# Mutating a minibinder against the Chlamydomonadales G10 protein

The target is the G10 protein from Chlamydomonadales: MSLRRKLKGKKPPEGWELIEEVIEDFEQQLKEAVNEEHEGKRKTELTWKIHRLHWEKNRFIYDLMYQRKVMSRELFEWLVREKVADGSLIAKWRKPGYEILCSMLAIQKGNHNFGTTSHCRVPLRARAKQQRITPDVQTGCISCASGDGK

The starting design is a 74-residue minibinder: NLREMFRIFREMRHAFRRIKLYLRVILRFELRQSGDSEELREFAERFEELFEYAEEFFERAEEELEERLRREQQ

Predicted starting complex, target first:
Amino acid sequence: MSLRRKLKGKKPPEGWELIEEVIEDFEQQLKEAVNEEHEGKRKTELTWKIHRLHWEKNRFIYDLMYQRKVMSRELFEWLVREKVADGSLIAKWRKPGYEILCSMLAIQKGNHNFGTTSHCRVPLRARAKQQRITPDVQTGCISCASGDGK
Amino acid sequence: NLREMFRIFREMRHAFRRIKLYLRVILRFELRQSGDSEELREFAERFEELFEYAEEFFERAEEELEERLRREQQ
């Protein structure tokens, strides 16, 4: 379902028109990533691109609301209600240790064997020196622990 | 090869488009909060034109590569 059809007949709060083009660009790229033909590519690599775009879209919203502080609360809450913004992920970014969390999947107990968190949650500086740096299978994230994004 | 070049040009088109759109958003918010500045508006318009030109350049190159890929498969 396209963004325009999802929002048809709804009256967005003031300020939506300022970000609409950016959000539509993210939604278009997400749509293309789902439909992308992949000679020689694995399905997990396609899924990684979708996770990256989702993170970037929501980071754009988080940046405007909490870093630049130019987005109204009314607009932000409307974006969450309409499921344009991922409220859970954005809320986690406001918590110490989770400031650049790649996905809620990385901290969900049921998504990992033996109830452990994703390896990308281990700070790069805390990993064994001989340990290979590999992407998370589900998200493609290498590291999203505090201090690794700097 | 032509397929890898096509993917690179598509990624570059998306990157320039996103930069263009993000600058537009920042300008719109800045103008609402700081009042109107013709110098800032003119500067932002020139930057937007630059990235729009870059986006169009890669779009045309992408279309040419796609055409060549289609002909080579015929």

Every structure here, and every gain, loss or tie in binding, is a computed estimate rather than a measurement.

## Step 1: E11W + R28M

Binder E11 forms a salt bridge with target K49, while binder R28 pairs with target E21 and rests against L18. What happens when both become hydrophobic?

Result: The variant is predicted to bind more weakly, and the starting design remains the running best. No reliable pose emerges. Removing the charge pairs is a plausible cause, but neither mutation can be blamed individually.

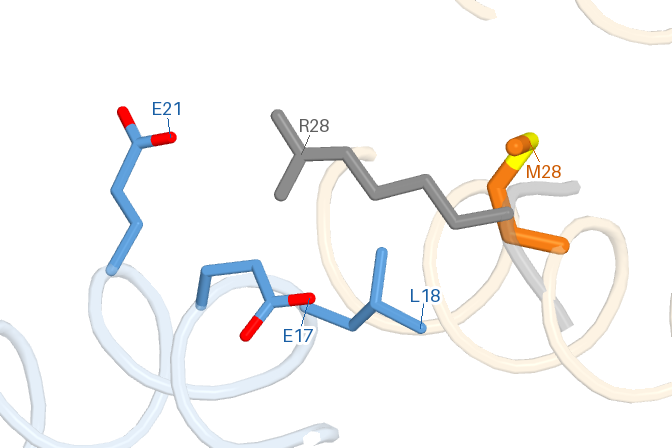
R28M is shown near target E17, L18 and E21, with the old side chain gray, the new one orange and target residues blue. Only one of the repeated predictions is pictured each time, with dashes for its possible hydrogen bonds; only those that persist from model to model count as bonds in the text.

## Step 2: F29M

Binder F29 sits against a hydrophobic patch of target L18, I19, L64 and V70. How does a flexible methionine compare?

Result: Predicted binding is about the same, and the mutation is not kept. M29 reaches the same residues, which suggests it can stand in for the ring, although binder R28 loses its salt bridge to target E21.

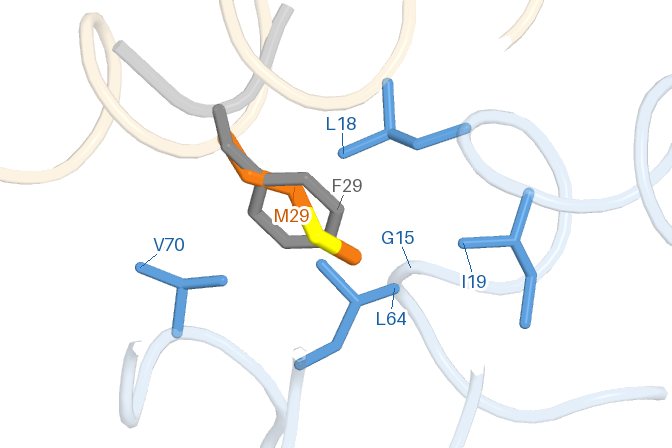
F29M is shown with target G15, L18, I19, L64 and V70.

## Step 3: R10L + F29M

Binder R10 makes a salt bridge with target E36, and F29 covers the hydrophobic patch. What does leucine at 10 do alongside methionine at 29?

Result: This pair is predicted to bind more weakly and is dropped. The complex cannot be modelled with confidence. Since F29M alone is neutral, R10L is the likelier cause, perhaps because leucine is a poor match for charged surroundings.

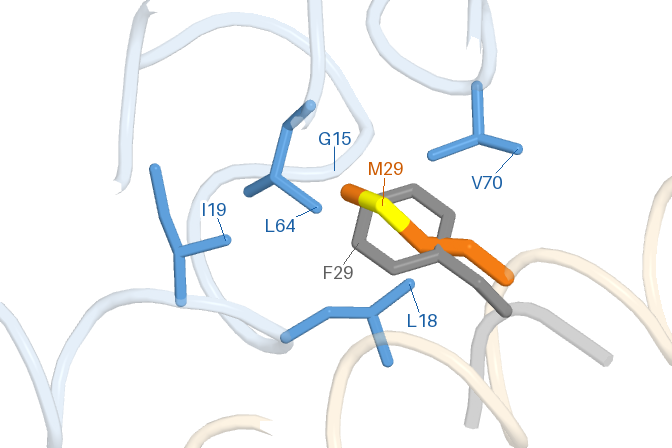
F29M appears beside target G15, L18, I19, L64 and V70.

## Step 4: Y22A

Binder Y22 lies against target F60 and hydrogen-bonds to D63. What follows from cutting it back to alanine?

Result: Little changes in predicted binding, so Y22 stays. A22 only grazes target V22 and F60. The tyrosine's contacts apparently contribute less than its size would suggest.

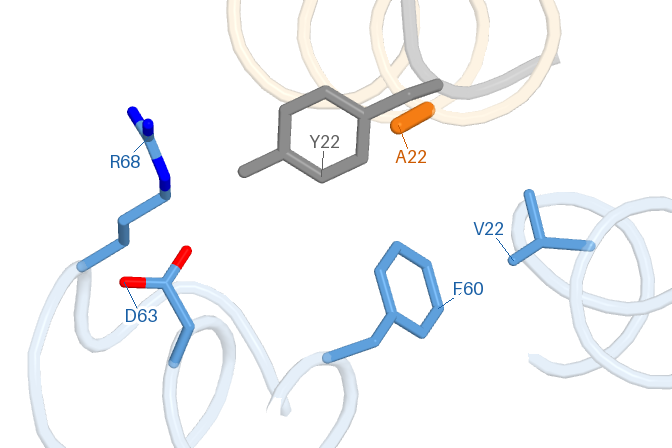
Y22A is shown with target V22, F60, D63 and R68.

## Step 5: L21K

Binder L21 nestles against target E21, V22 and D25. How does lysine fare beside these acidic and nonpolar residues?

Result: The design is predicted to bind more weakly, and L21 is retained. There is no trustworthy pose to inspect. Despite the nearby acids, the site may need compact hydrophobic packing more than a positive charge.

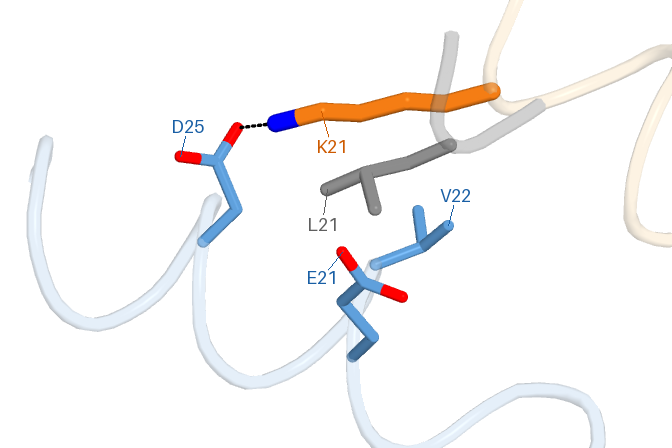
L21K is shown with target E21, V22 and D25.

## Step 6: E11D + E67A

Binder E11 pairs with target K49, while E67, on the binder's second helix, has no lasting target contact. What comes of shortening one acid and removing the other?

Result: The variant is predicted to bind more tightly and becomes the running best, carrying both mutations forward. D11 keeps the K49 salt bridge, A67 makes no stable contact, and binder V25 loses touch with target V22. These contacts do not explain the gain, and neither mutation can claim it alone.

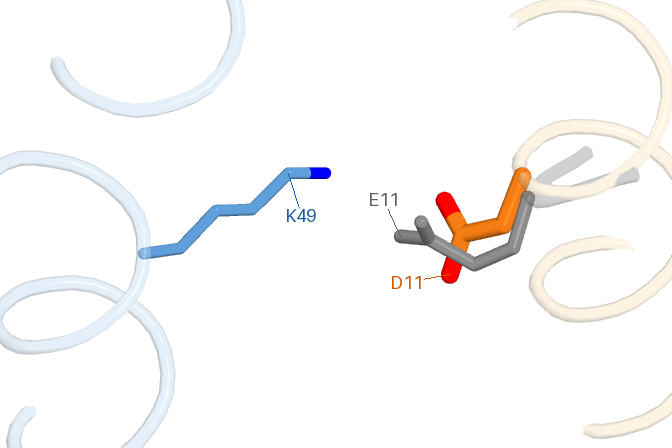
E11D is shown with target K49.

## Step 7: L21N + F29Y

Binder L21 touches target E21, V22 and D25, and F29 touches L18, I19, L64 and V70. What if both positions become more polar?

Result: The combination is predicted to bind more weakly and is set aside. N21 touches only target V22, and Y29 only L18 and V70. Binder Y22 gains packing on target D63 and R28 a hydrogen bond to the target's L18 backbone, but binder R10 and D11 lose their salt bridges. Reduced packing and lost charge pairs may outweigh the gains, though this step cannot separate the mutations.

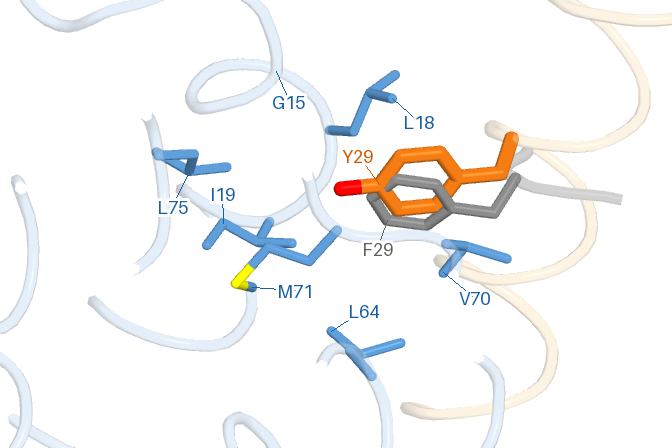
F29Y is shown with target G15, L18, I19, L64, V70, M71 and L75.

## Step 8: R32K

Binder R32 forms salt bridges with target E14 and E17 and leans on L18. Is lysine any different?

Result: Predicted binding holds roughly steady, and the running best keeps R32. K32 retains only the E14 bridge, so a positive charge may be enough at this end of the helix.

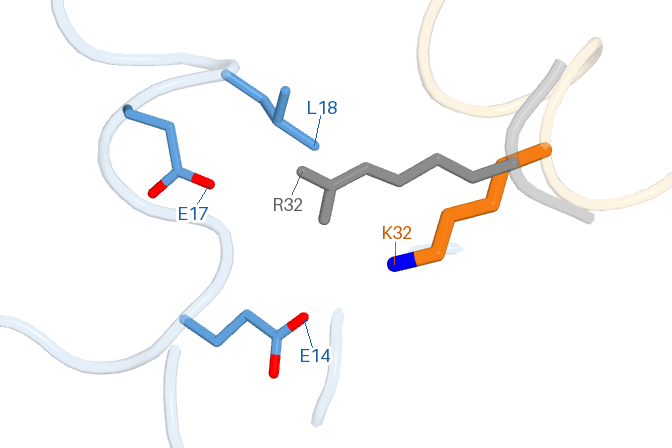
R32K is shown with target E14, E17 and L18.

## Step 9: R18L + Y22R

In the running best, binder R18 pairs with target D25 and E56, hydrogen-bonds to Q29 and lies against F26. Binder Y22 contacts target F60 and D63. What happens with leucine at 18 and arginine at 22?

Result: The pair is predicted to bind more weakly and is discarded. L18 on the binder touches target D25 and F26 without any polar bonds, R22 contacts only F60, and binder R28 loses its bridge to target E21. Position 22 tolerated alanine, so losing R18's network is the likelier cause, though arginine at 22 could carry its own cost.

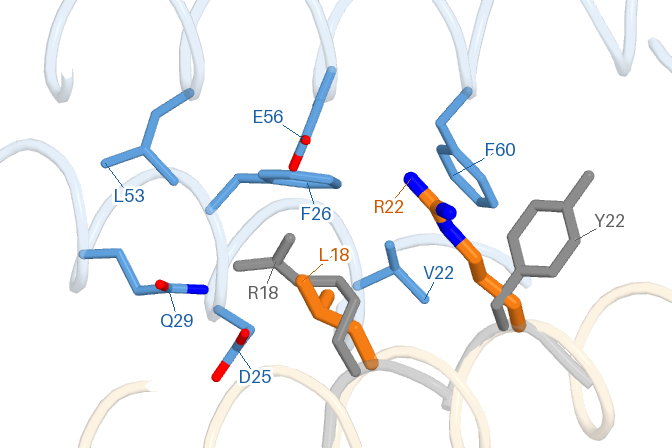
R18L and Y22R are shown with target V22, D25, F26, Q29, L53, E56 and F60.

## Step 10: D11E + H14L

Binder D11 pairs with target K49, and H14 rests on target Q29. What is the effect of restoring glutamate at 11 while placing leucine at 14?

Result: This variant is predicted to bind more weakly, leaving the running best unchanged. E11 bridges to both K49 and R52, and L14 still touches Q29, so the contacts offer no clear explanation. Either mutation could be responsible.

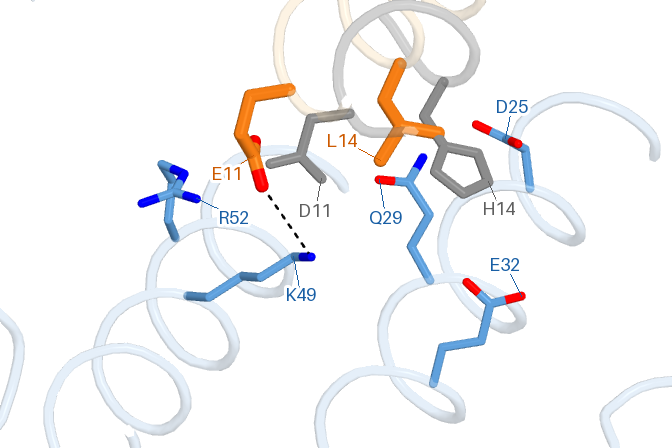
H14L and D11E are shown with target D25, Q29, E32, K49 and R52.

## Step 11: L21W

Binder L21 packs against target E21, V22 and D25. What does a much larger hydrophobic side chain do here?

Result: With tryptophan, the design is predicted to bind far more weakly, so leucine stays. No dependable pose is found. The ring is probably too bulky, which together with L21K suggests that both size and polarity matter here.

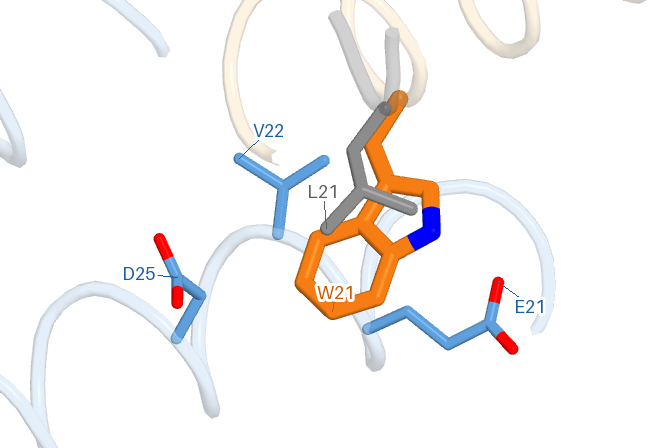
L21W is shown with target E21, V22 and D25.

## Step 12: H14S

Binder H14 lies against target Q29. How does a small, polar serine compare?

Result: The serine variant is predicted to bind far more weakly and is not kept. Its placement on the target is uncertain. Histidine may provide a fit that serine is too short to match, and serine's lower helix propensity could add to the loss.

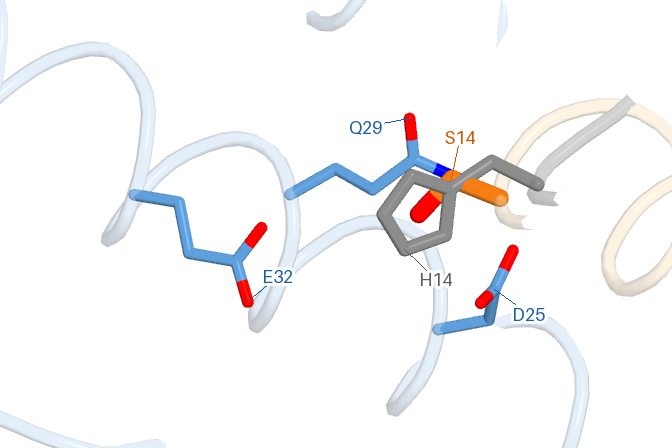
H14S, laid onto the earlier design's pose, is shown with target D25, Q29 and E32.

## Step 13: F29Y

Binder F29 contacts target L18, I19, L64 and V70. What does tyrosine do on its own, with L21 left in place?

Result: The design is predicted to bind more tightly, and F29Y joins the running best. Y29 packs against L18, L64 and V70. Binder Y22 gains a hydrogen bond to target R68 and binder R28 one to the L18 backbone, while binder Q33 leaves V70. The benefit may therefore come through neighbors settling into new bonds. This also points to L21N as the harmful mutation in step 7.

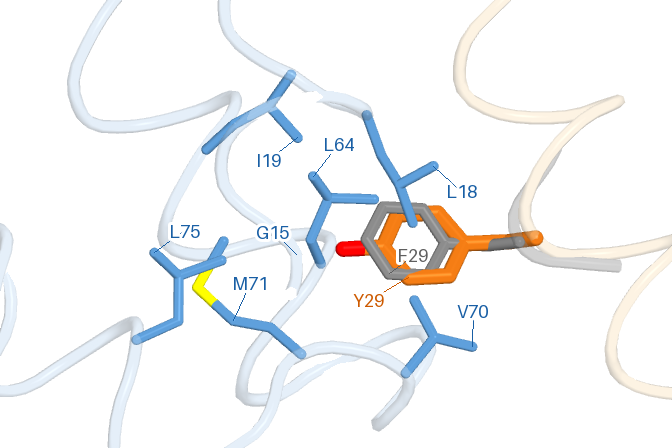
F29Y appears beside target G15, L18, I19, L64, V70, M71 and L75.

## Step 14: D11A + Y29M

Binder D11 now only brushes target K49, and Y29 sits on L18, L64 and V70. What happens with alanine at 11 and methionine at 29?

Result: Together they yield a design predicted to bind far more weakly, and neither is kept. A11 has no persistent contact. M29 covers the patch, including I19, and binder E30 and Q33 gain contacts with target R68 and V70, respectively, but R28 loses its backbone hydrogen bond. Giving up tyrosine's benefit and removing an acid near target K49 may both contribute.

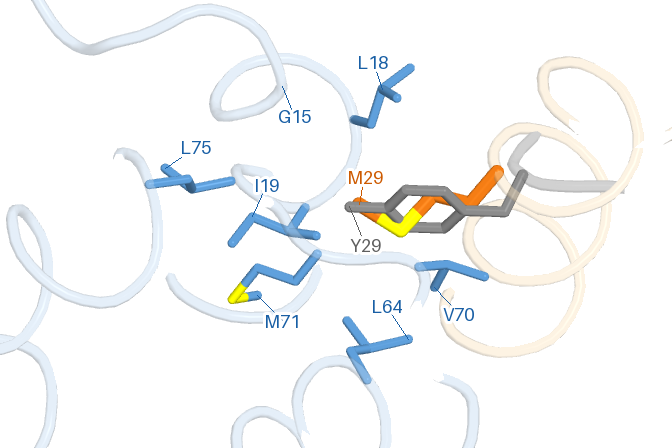
Y29M is shown with target G15, L18, I19, L64, V70, M71 and L75.

## Step 15: R7Y

Binder R7 lies against target R42, placing positive charges close together. What does an uncharged aromatic residue do there?

Result: The variant is predicted to bind more tightly and takes over as the running best. The pose shifts, and Y7 packs against target W48, I133, P135 and I142. Binder E4 reaches target I133, while binder R10 trades its E36 salt bridge for a hydrogen bond to the target's G140 backbone, moving away from R42 and K49 but close to R52. New hydrophobic packing and relief of repulsion at position 7 probably explain the gain.

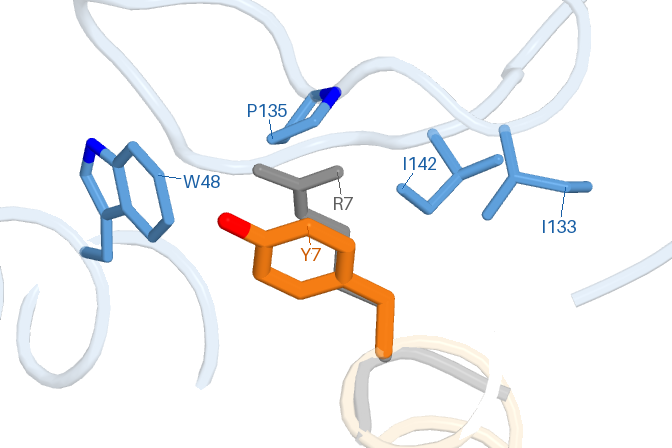
R7Y is shown with target W48, I133, P135 and I142, with the old binder laid onto the new pose.

## Step 16: R18K

In the shifted pose, binder R18 packs against target W55 and E56, forms a salt bridge with E56, hydrogen-bonds to the K150 backbone and sits near R52. How does lysine, with the same charge, compare?

Result: The design is predicted to bind far more weakly, so R18 remains. K18 keeps the E56 bridge and touches target F26, but the W55 and K150 contacts disappear. The pose shifts again, taking binder Y7 off W48 and I133 and toward R42. Arginine's flat, multiply hydrogen-bonding tip seems to hold an arrangement that charge alone cannot.

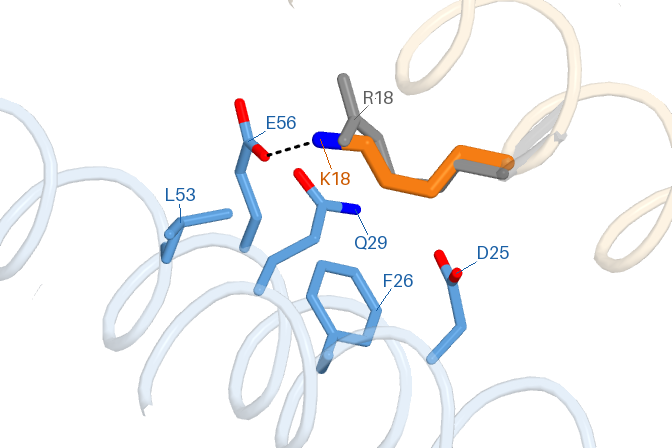
R18K is shown with target D25, F26, Q29, L53 and E56, with the old binder laid onto the new pose.

## The final design: R7Y + E11D + F29Y + E67A

The overall best is the design from step 15. It has a confidently modelled interface and is predicted to bind far more tightly than the start.

Its sequence is: NLREMFYIFRDMRHAFRRIKLYLRVILRYELRQSGDSEELREFAERFEELFEYAEEFFERAEEELEARLRREQQ

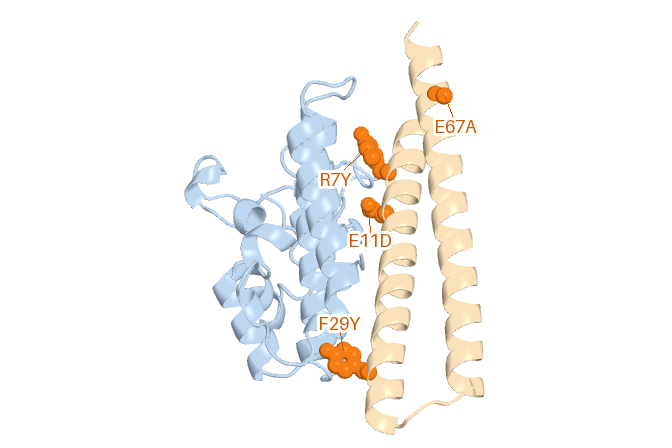
The final complex is shown with the target pale blue, the binder pale orange and side chains that differ from the start as orange spheres.

## What this target wants from a binder

The predictions favor an interface carried by the binder's first helix, with a tyrosine toward each end. Y7 covers target W48, I133, P135 and I142, and Y29 rests on target L18 and V70. Between them, position 21 favors a medium-sized hydrophobic residue: leucine ends up against target V22, F26 and F60, beside binder V25 and I26, which pack on target L64.

Among the polar positions, the models favor arginine at 18, against target W55 and E56, and histidine at 14, which finishes against target R52. Aspartate at 11 pairs with R52 too, although its benefit is never isolated from E67A. Arginines at 10 and 28 also seem worth keeping, on evidence from paired mutations. Positions 22 and 32 look more forgiving, accepting alanine and lysine respectively in the earlier pose.

The predictions argue against lysine, asparagine or tryptophan at 21, serine at 14, lysine at 18, and a positive charge at 7 facing target R42.